# A nanobody against a DUF3892 domain-containing protein

## The target surface

The binder covers a surface of beta strands and adjoining loops on a DUF3892 domain-containing protein from Tenacibaculum maritimum. Aromatic and aliphatic side chains lie here among histidines, threonines and a few charged residues.

Target sequence: MATYGISGAWEDATGAITHYTLHLIINHQIRKASIETKADVIQLVNNPKNTVNTLTWDYSSCNWKYGKTVHTVTRNNDTYLRSGPNNQQTDNLKHLIHYLI

Starting nanobody (VHH) sequence: QWQLVESGGGLVQAGGSLRLSCTASGFTVSRGAMGWYRQTAGNEREWVAAIFPDGYTLYADSVKGRFTISRDNAKNTVYLQMNSLKPEDTAVYYCAAIAPPEDDDYGLHEYWGQGTPVTVSS

In silico complex, binder last:
């Protein structure tokens, strides 16, 4: 069983997410970030042995705070990442750091 | 301690080619989103090209088909091959990175080079 955090998302010029910033979490310690493709992160989230949360930076404590659990939703052969109890049919990881390229 | 060092800029005739290099220390280029930007006097920096850890590349429409971004992981170096250069490609070219530092920092840092000037004469 592995625990991961998603802290950021990378968008192309059309606004489509291409990559996420992913952290491995060991013994409740958030480790060094990596930049992973959307497809690889979807595979991680779909693996029932894994737990994936969003991460937000808390400036008052100078540390990451755990957010909502991330899950996938598949519609019309497209897969999206979602967090929280909202049943909307789009990628809704809107509290992440967003990188433009 | 980190550094990005650009080289390869200079003066070239229109239609010519240049290859820019950007060597990193203090982080691993294959773990970062690496990119090139350019800036002319009095204007904002313009994104040119990017390469991601998985090898995914993106280009600005203005350079697509003429410029190629690539990476040599053994040399910790990113390249911009610029072919079919035009006078409007004249700018200071900057290497930039968003990558985890080599030490135990739990985030991504933004790194910039000092810039290398390119002049394309007609």
């Amino acid at each position: 069983m592995a625990t991961y955090g998603i802290s950021g998302a990378w968008e192309d010029a059309t606004g489509a997410i291409t990559h996420y910033t992913l952290h491995l979490i060991i013994n409740h310690q958030i480790r060094k970030a990596s930049i992973e493709t959307k497809a690889d992160v979807i595979q991680l989230v779909n693996n029932p042995k894994n737990t994936v949360n969003t991460l937000t930076w808390d400036y008052s404590s100078c540390n990451w705070k755990y957010g909502k659990t991330v899950h996938t939703v598949t519609r019309n052969n497209d897969t999206y990442l979602r967090s929280g109890p909202n049943n909307q049919q789009t990628d809704n990881l809107k509290h992440l750091i967003h990188y433009l390229i | 301690q980190w550094q990005l060092v650009e080289s390869g800029g200079g003066l070239v005739q229109a239609g010519g080619s240049l290859r820019l290099s950007c060597t990193a220390s203090g982080f691993t280029v294959s773990r970062g989103a690496m990119g090139w930007y350019r800036q002319t006097a009095g204007n904002e920096r313009e994104w040119v090209a990017a390469i991601f850890p998985d090898g995914y590349t993106l280009y600005a429409d203005s350079v697509k088909g003429r410029f190629t971004i690539s990476r040599d992981n053994a040399k910790n170096t990113v390249y911009l091959q610029m072919n079919s250069l035009k006078p409007e490609d004249t700018a200071v070219y900057y290497c930039a990175a968003i990558a985890p530092p080599e030490d135990d920092d739990y985030g991504l840092h933004e790194y910039w080079g000092q810039g290398t000037p390119v002049t394309v004469s007609s």

Every structure here is predicted, and every verdict on binding is computed from those structures rather than measured. Numbering is sequential along each chain and follows no antibody scheme. Substitutions are always in the binder, and each design is compared with its parent, the best design up to that point.

## CDR3 and the patch around target Ile35

Against the parent, Leu108 to Asp is predicted to make a far poorer binder. Leu108, in CDR3, rests against target Thr21, Ala33, Ile35 and Tyr99, whereas the variant has no reliable bound position. Burying a carboxylate on this largely nonpolar patch probably costs too much hydration.

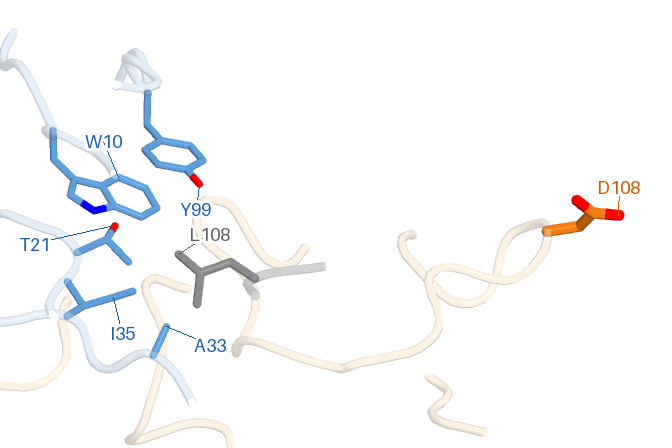
Leu108 to Asp, overlaid on the parent's pose, with the old side chain gray, the new one orange, and target residues including Thr21, Ile35 and Tyr99 blue. The close-ups each come from a single predicted structure, whose polar contacts are dashed; the discussion ignores those that don't recur across predictions.

With Phe52 to Tyr, Tyr106 to Leu and Leu108 to Gly, engagement with the target likely fades. In the parent, CDR2's Phe52 meets target Trp10, His19 and Ile101, and CDR3's Tyr106 meets target Ile30 and Trp64. The variant's placement is uncertain. Glycine could leave the leucine's patch uncovered, but the substitutions cannot be judged separately.

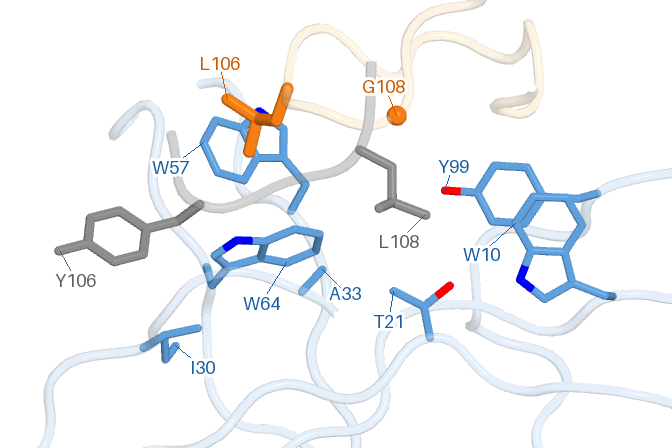
Tyr106 to Leu and Leu108 to Gly, overlaid on the parent's pose near target Ile30, Trp64 and Tyr99.

With Asp105 to Ile, Tyr106 to Arg and Leu108 to Lys in place, the modelled binder falls far short of the parent. Asp105 only grazes target Lys32, so the likelier difficulty is putting positive charges where Tyr106 and Leu108 cover nonpolar surface. No dependable complex emerges to confirm this.

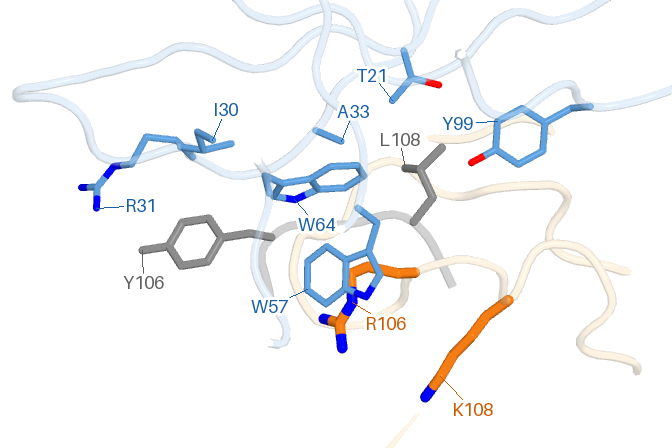
Tyr106 to Arg and Leu108 to Lys, overlaid on the parent's pose near target Ile30, Trp64 and Tyr99.

## CDR2 around target His19

Phe52 to Pro, Glu102 to Leu and Asp103 to Ala are predicted to leave a much poorer binder. In the parent's CDR3, Glu102 makes a backbone hydrogen bond to target Lys32, which Asp103 brushes. The variant cannot be placed reliably. Proline removes the aromatic ring beside target Trp10 and His19 and may distort CDR2, though its share of the loss is unknown.

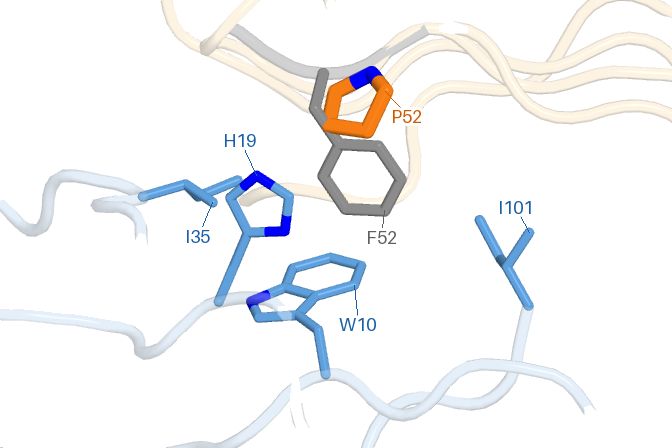
Phe52 to Pro, overlaid on the parent's pose near target Trp10, His19 and Ile101.

For Pro53 to Tyr with Asp54 to Leu, engagement likely fades sharply. Pro53 sits against target Ile35, while Asp54 hydrogen-bonds to target His19 and touches target Thr37. The new contacts are unresolved, but leucine cannot supply that bond, and tyrosine may crowd the turn.

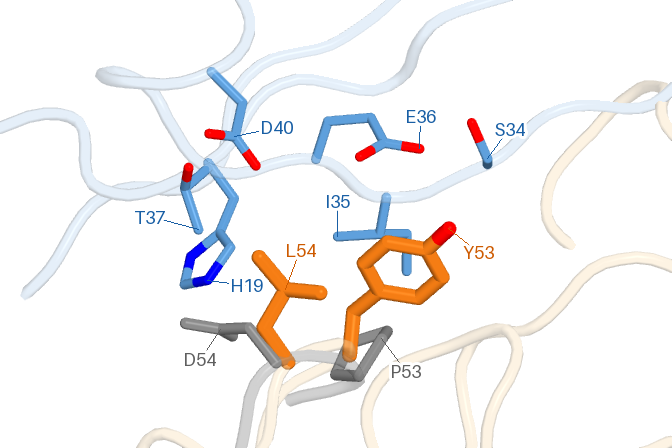
Pro53 to Tyr and Asp54 to Leu, overlaid on the parent's pose near target His19, Ile35 and Thr37.

## The target's tryptophans and C-terminus

With Glu102 to Pro and Gly107 to Met, the design is expected to outbind the parent. Pro102 gives up the backbone bond to target Lys32 and finds no lasting partner. Gly107 only skims target Ala33, whereas Met107 lies against target Trp57 and Trp64, whose rings plausibly suit its flexible, sulfur-bearing chain. Both substitutions carry forward.

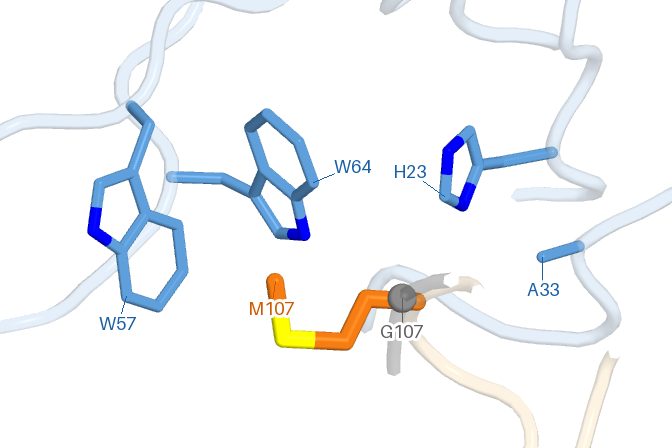
Gly107 to Met beside target Trp57 and Trp64.

Against this new parent, Ala33 to Trp, Pro100 to Glu and Asp105 to Glu are predicted to give a poorer binder. Binder position 33, in CDR1, contacts target Trp10 either way. Glu100 reaches target Lys32, where proline only grazes target Ala33. Glu105 loses the aspartate's contact with target Lys32 and its backbone pairing with target Ala33, which may outweigh any gain.

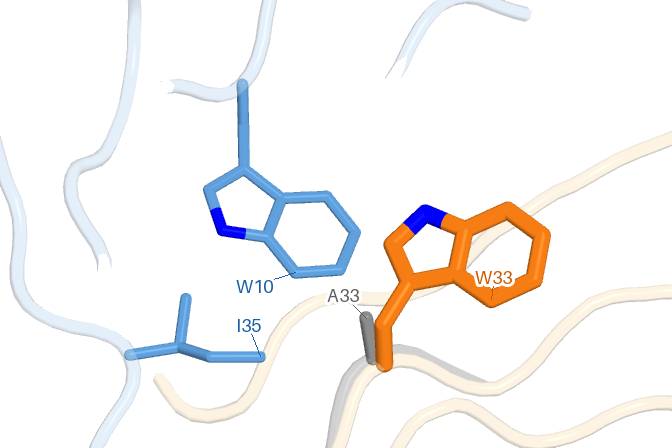
Binder Ala33 to Trp beside target Trp10 and Ile35.

The Leu58 to Arg variant's engagement with the target likely intensifies. This CDR2 position keeps its contact with target Asp12 but leaves target Ile101, as does framework Trp47. Binder Ile98 now reaches that isoleucine, and framework Tyr37 hydrogen-bonds to the backbone of target Leu100. A positive charge near the aspartate may help, although no salt bridge is modelled. Arg58 is kept.

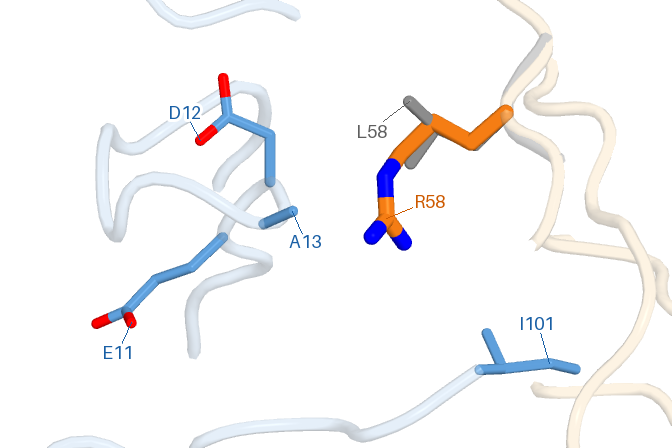
Leu58 to Arg beside target Glu11, Asp12 and Ile101.

With Met107 to Gly in place, the modelled binder underperforms the parent. Close contact with target Trp57 and Trp64 gives way to glancing contact with target His23, Ala33 and Trp64, although binder Trp47 regains target Ile101. This lone reversal shows that methionine contributes to the predicted binding, probably by covering the tryptophans.

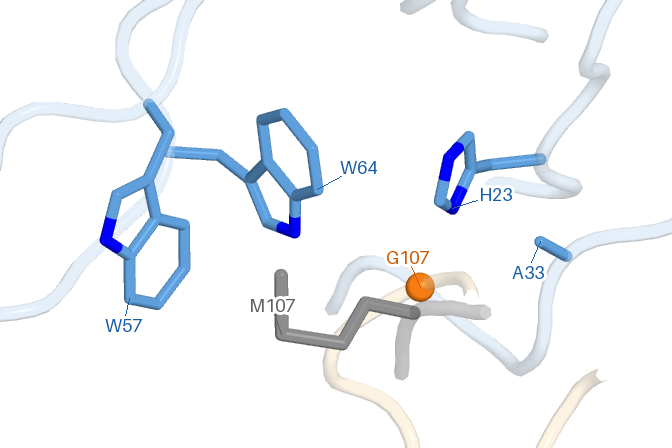
Met107 to Gly beside target His23, Trp57 and Trp64.

## The target's edge from Ile30 to Thr37

Gly35 to Val, Pro53 to Leu and Asp54 to Glu are predicted to make a far poorer binder. CDR1's Gly35 lies just within reach of target Ile101, and Pro53 and Asp54 cover target Ile35, His19 and Thr37. The variant's pose is doubtful. Each replacement is larger and the charge is unchanged, suggesting a problem of fit.

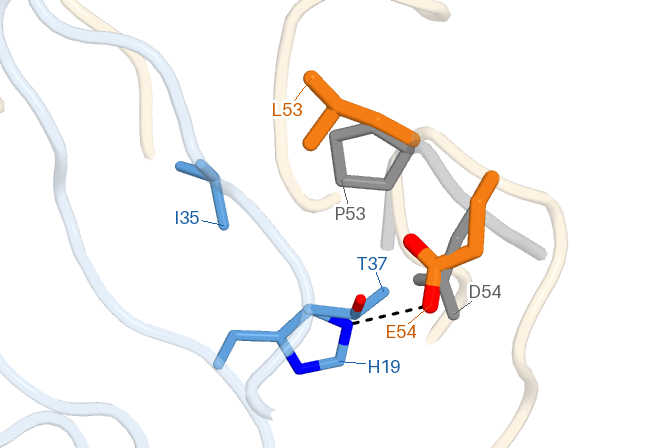
Pro53 to Leu and Asp54 to Glu beside target His19, Ile35 and Thr37.

With Pro100 to Leu and Met107 to Val, engagement likely drops steeply. Position 100 stays marginal to target Ala33, while the shorter, branched Val107 keeps target Trp57 but misses target Trp64. Binder Tyr106 also loses target Ile30 and its backbone bond to target His23, and Leu108 leaves target Trp10, suggesting that the loop seats differently.

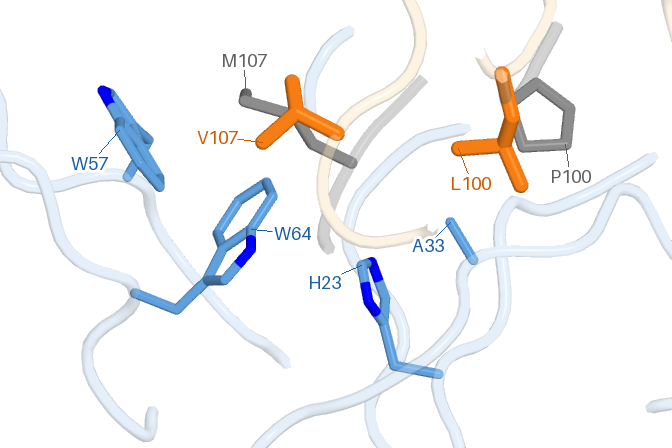
Pro100 to Leu and Met107 to Val beside target Ala33, Trp57 and Trp64.

With Tyr106 to Val, the binder is expected to roughly match the parent. Tyr106 contacts target Ile30, Trp57 and Trp64 and hydrogen-bonds with target His23, Asn63 and Trp64. Valine instead lies against target Ile30, Arg31, Lys32 and Trp64 and pairs backbones with target Ala33. One set of contacts seems to offset the other, and the parent stays.

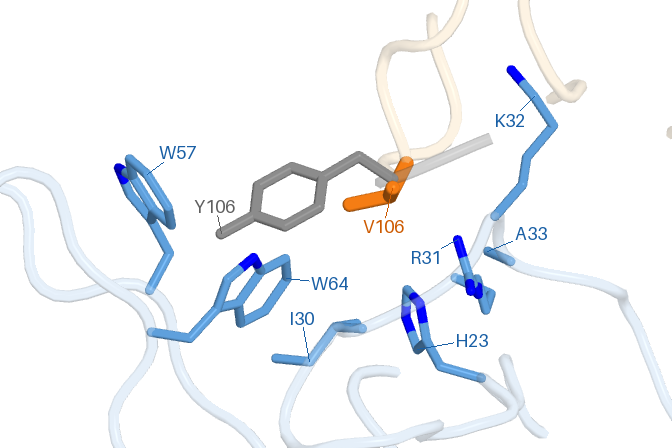
Tyr106 to Val beside target Ile30, Lys32 and Trp64.

Ala96 to Tyr, Pro100 to Ile and Asp105 to Val are predicted to leave a much poorer binder. In CDR3, Tyr96 and Ile100 make fuller contact with target Ile101 and Ala33 respectively, and Val105 preserves the aspartate's contacts. However, binder Ile98 loses target Ile101, Leu108 loses target Ala33, and binder Arg31 approaches the similarly charged target Lys32. These shifts do not clearly explain so large a loss.

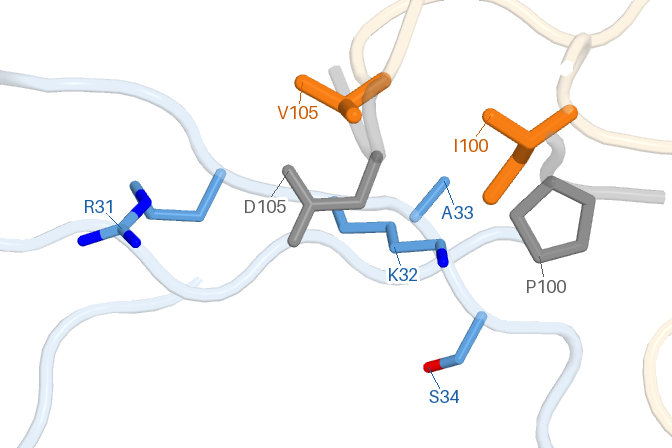
Pro100 to Ile and Asp105 to Val beside target Lys32 and Ala33.

For Asp54 to Gln with Asp105 to Thr, engagement likely weakens greatly. Gln54 still touches target Thr37 but trades the bond to target His19 for one to the backbone of target Ile35. Thr105 only skims the surface and no longer pairs with target Ala33, and Tyr106 loses its backbone bond to target Trp64. Either loop could be responsible.

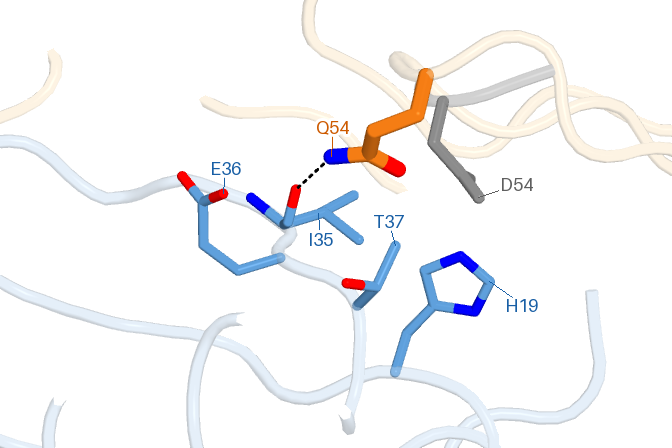
Asp54 to Gln beside target His19, Ile35 and Thr37.

## The strands bearing target Trp10, His19 and Trp64

With Tyr56 to His and Leu108 to Gln in place, the modelled binder trails the parent badly. CDR2's Tyr56 covers target Thr18 and His19, and Leu108 covers target Trp10, Thr21, Ala33 and Ile35. No trustworthy pose results. Even a neutral polar group may be unwelcome at 108, though His56 could also contribute.

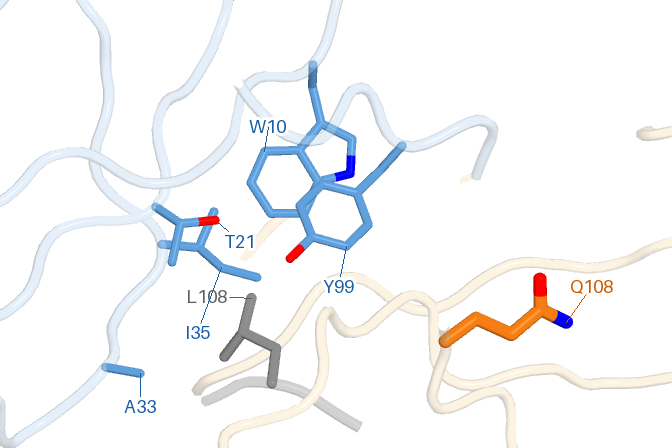
Leu108 to Gln, overlaid on the parent's pose near target Trp10, Thr21 and Ile35.

Phe52 to Asn, Tyr56 to His and Asp105 to Trp are predicted to give a far poorer binder. Smaller, more polar groups replace the rings over target Trp10, Thr18 and His19, while a bulky indole replaces the aspartate beside target Lys32. Lost packing and crowding are both plausible, but the complex is too uncertain to tell.

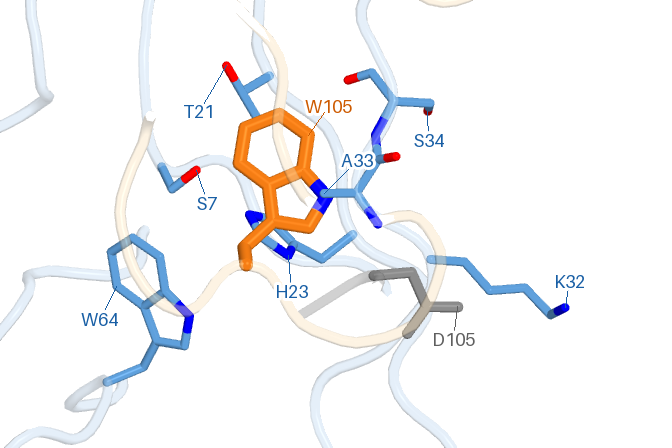
Asp105 to Trp, overlaid on the parent's pose near target His23, Lys32 and Ala33.

With Ile98 to Trp, Pro102 to Glu and Tyr106 to Ser, engagement likely intensifies. Trp98 meets the same partners as isoleucine, target Trp10, Tyr99 and Ile101, perhaps filling the space more fully. Position 102 still has no lasting contact. Ser106 sheds the tyrosine's side-chain contacts but keeps the backbone bonds to target His23 and Trp64.

Elsewhere, binder Trp47 and Phe52 gain target Ile101, and Phe52 also reaches target Ile35. Binder Tyr37 loses its bond to target Leu100, and Leu108 leaves target Trp10 and Ala33. All three substitutions carry forward, with none isolated as the cause.

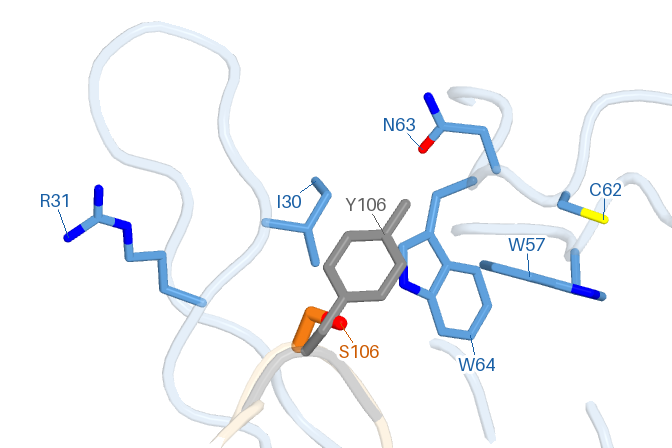
Tyr106 to Ser beside target Ile30, Trp57 and Trp64.

With Ser106 to Phe and Leu108 to Met, the design is expected to underperform its parent. Phe106 keeps the backbone bonds and adds target Ile30, Trp57 and Trp64. Met108 keeps target Thr21 and Ile35 and adds target Ala33. The contacts broaden, so they do not explain the decline.

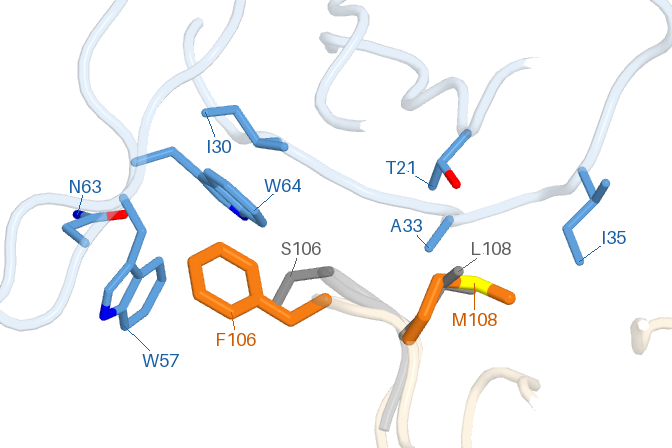
Ser106 to Phe and Leu108 to Met beside target Thr21, Ile30, Ile35 and Trp64.

Tyr56 to His, Trp98 to Ile and Ser106 to Asn are predicted to make a poorer binder. His56 keeps target His19 but loses target Thr18, Ile98 retains only target Tyr99, and Asn106 preserves the backbone bonds. Binder Phe52 also leaves target Ile35. Reduced aromatic packing may outweigh Arg58's new bond to the backbone of target Glu11 and Leu108's return to target Trp10 and Ala33.

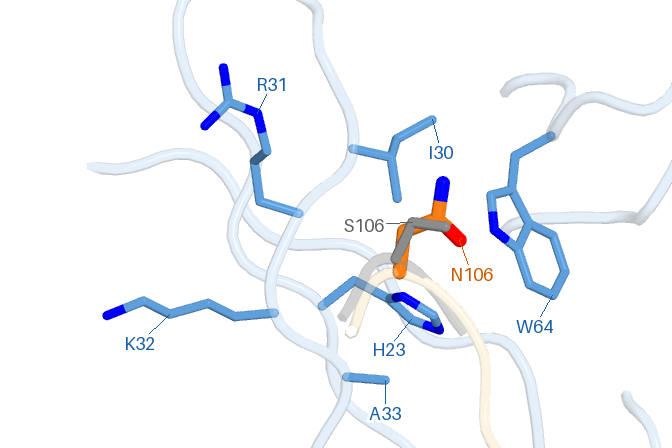
Ser106 to Asn beside target His23, Ile30 and Trp64.

## The whole interface

The best design overall differs from the start by Leu58 to Arg, Ile98 to Trp, Tyr106 to Ser and Gly107 to Met. It is predicted to bind far better than the start, and its interface is modelled with confidence.

Final sequence: QWQLVESGGGLVQAGGSLRLSCTASGFTVSRGAMGWYRQTAGNEREWVAAIFPDGYTRYADSVKGRFTISRDNAKNTVYLQMNSLKPEDTAVYYCAAWAPPEDDDSMLHEYWGQGTPVTVSS

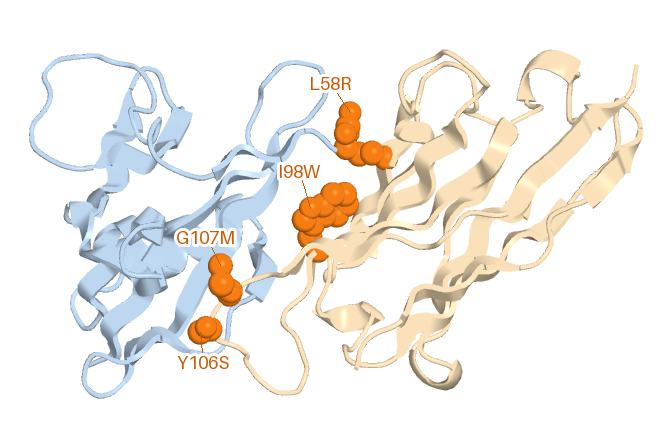
The final complex, with the target pale blue, the binder pale orange and the side chains that differ from the start as orange spheres.

The predictions favor a CDR3 that lays nonpolar side chains across the target's strands. Single substitutions support Met107 against target Trp57 and Trp64, and Leu108 against target Thr21 and Ile35. Trp98 appears to suit target Trp10, Tyr99 and Ile101, though its evidence comes only from combined changes. Binder Asp105 and Ser106 attach the loop largely through backbone hydrogen bonds, and position 106 does not need an aromatic ring.

In CDR2, the predictions favor arginine over leucine at 58, beside target Asp12. Combined changes also argue for keeping aromatic Phe52 and Tyr56, compact Pro53, and the short acidic side chain of Asp54, which bonds to target His19. They weigh against charged or polar groups at 108, shorter side chains at 107, and extra bulk at 53, 54 or 105. Added contacts alone do not assure better predicted binding on this surface.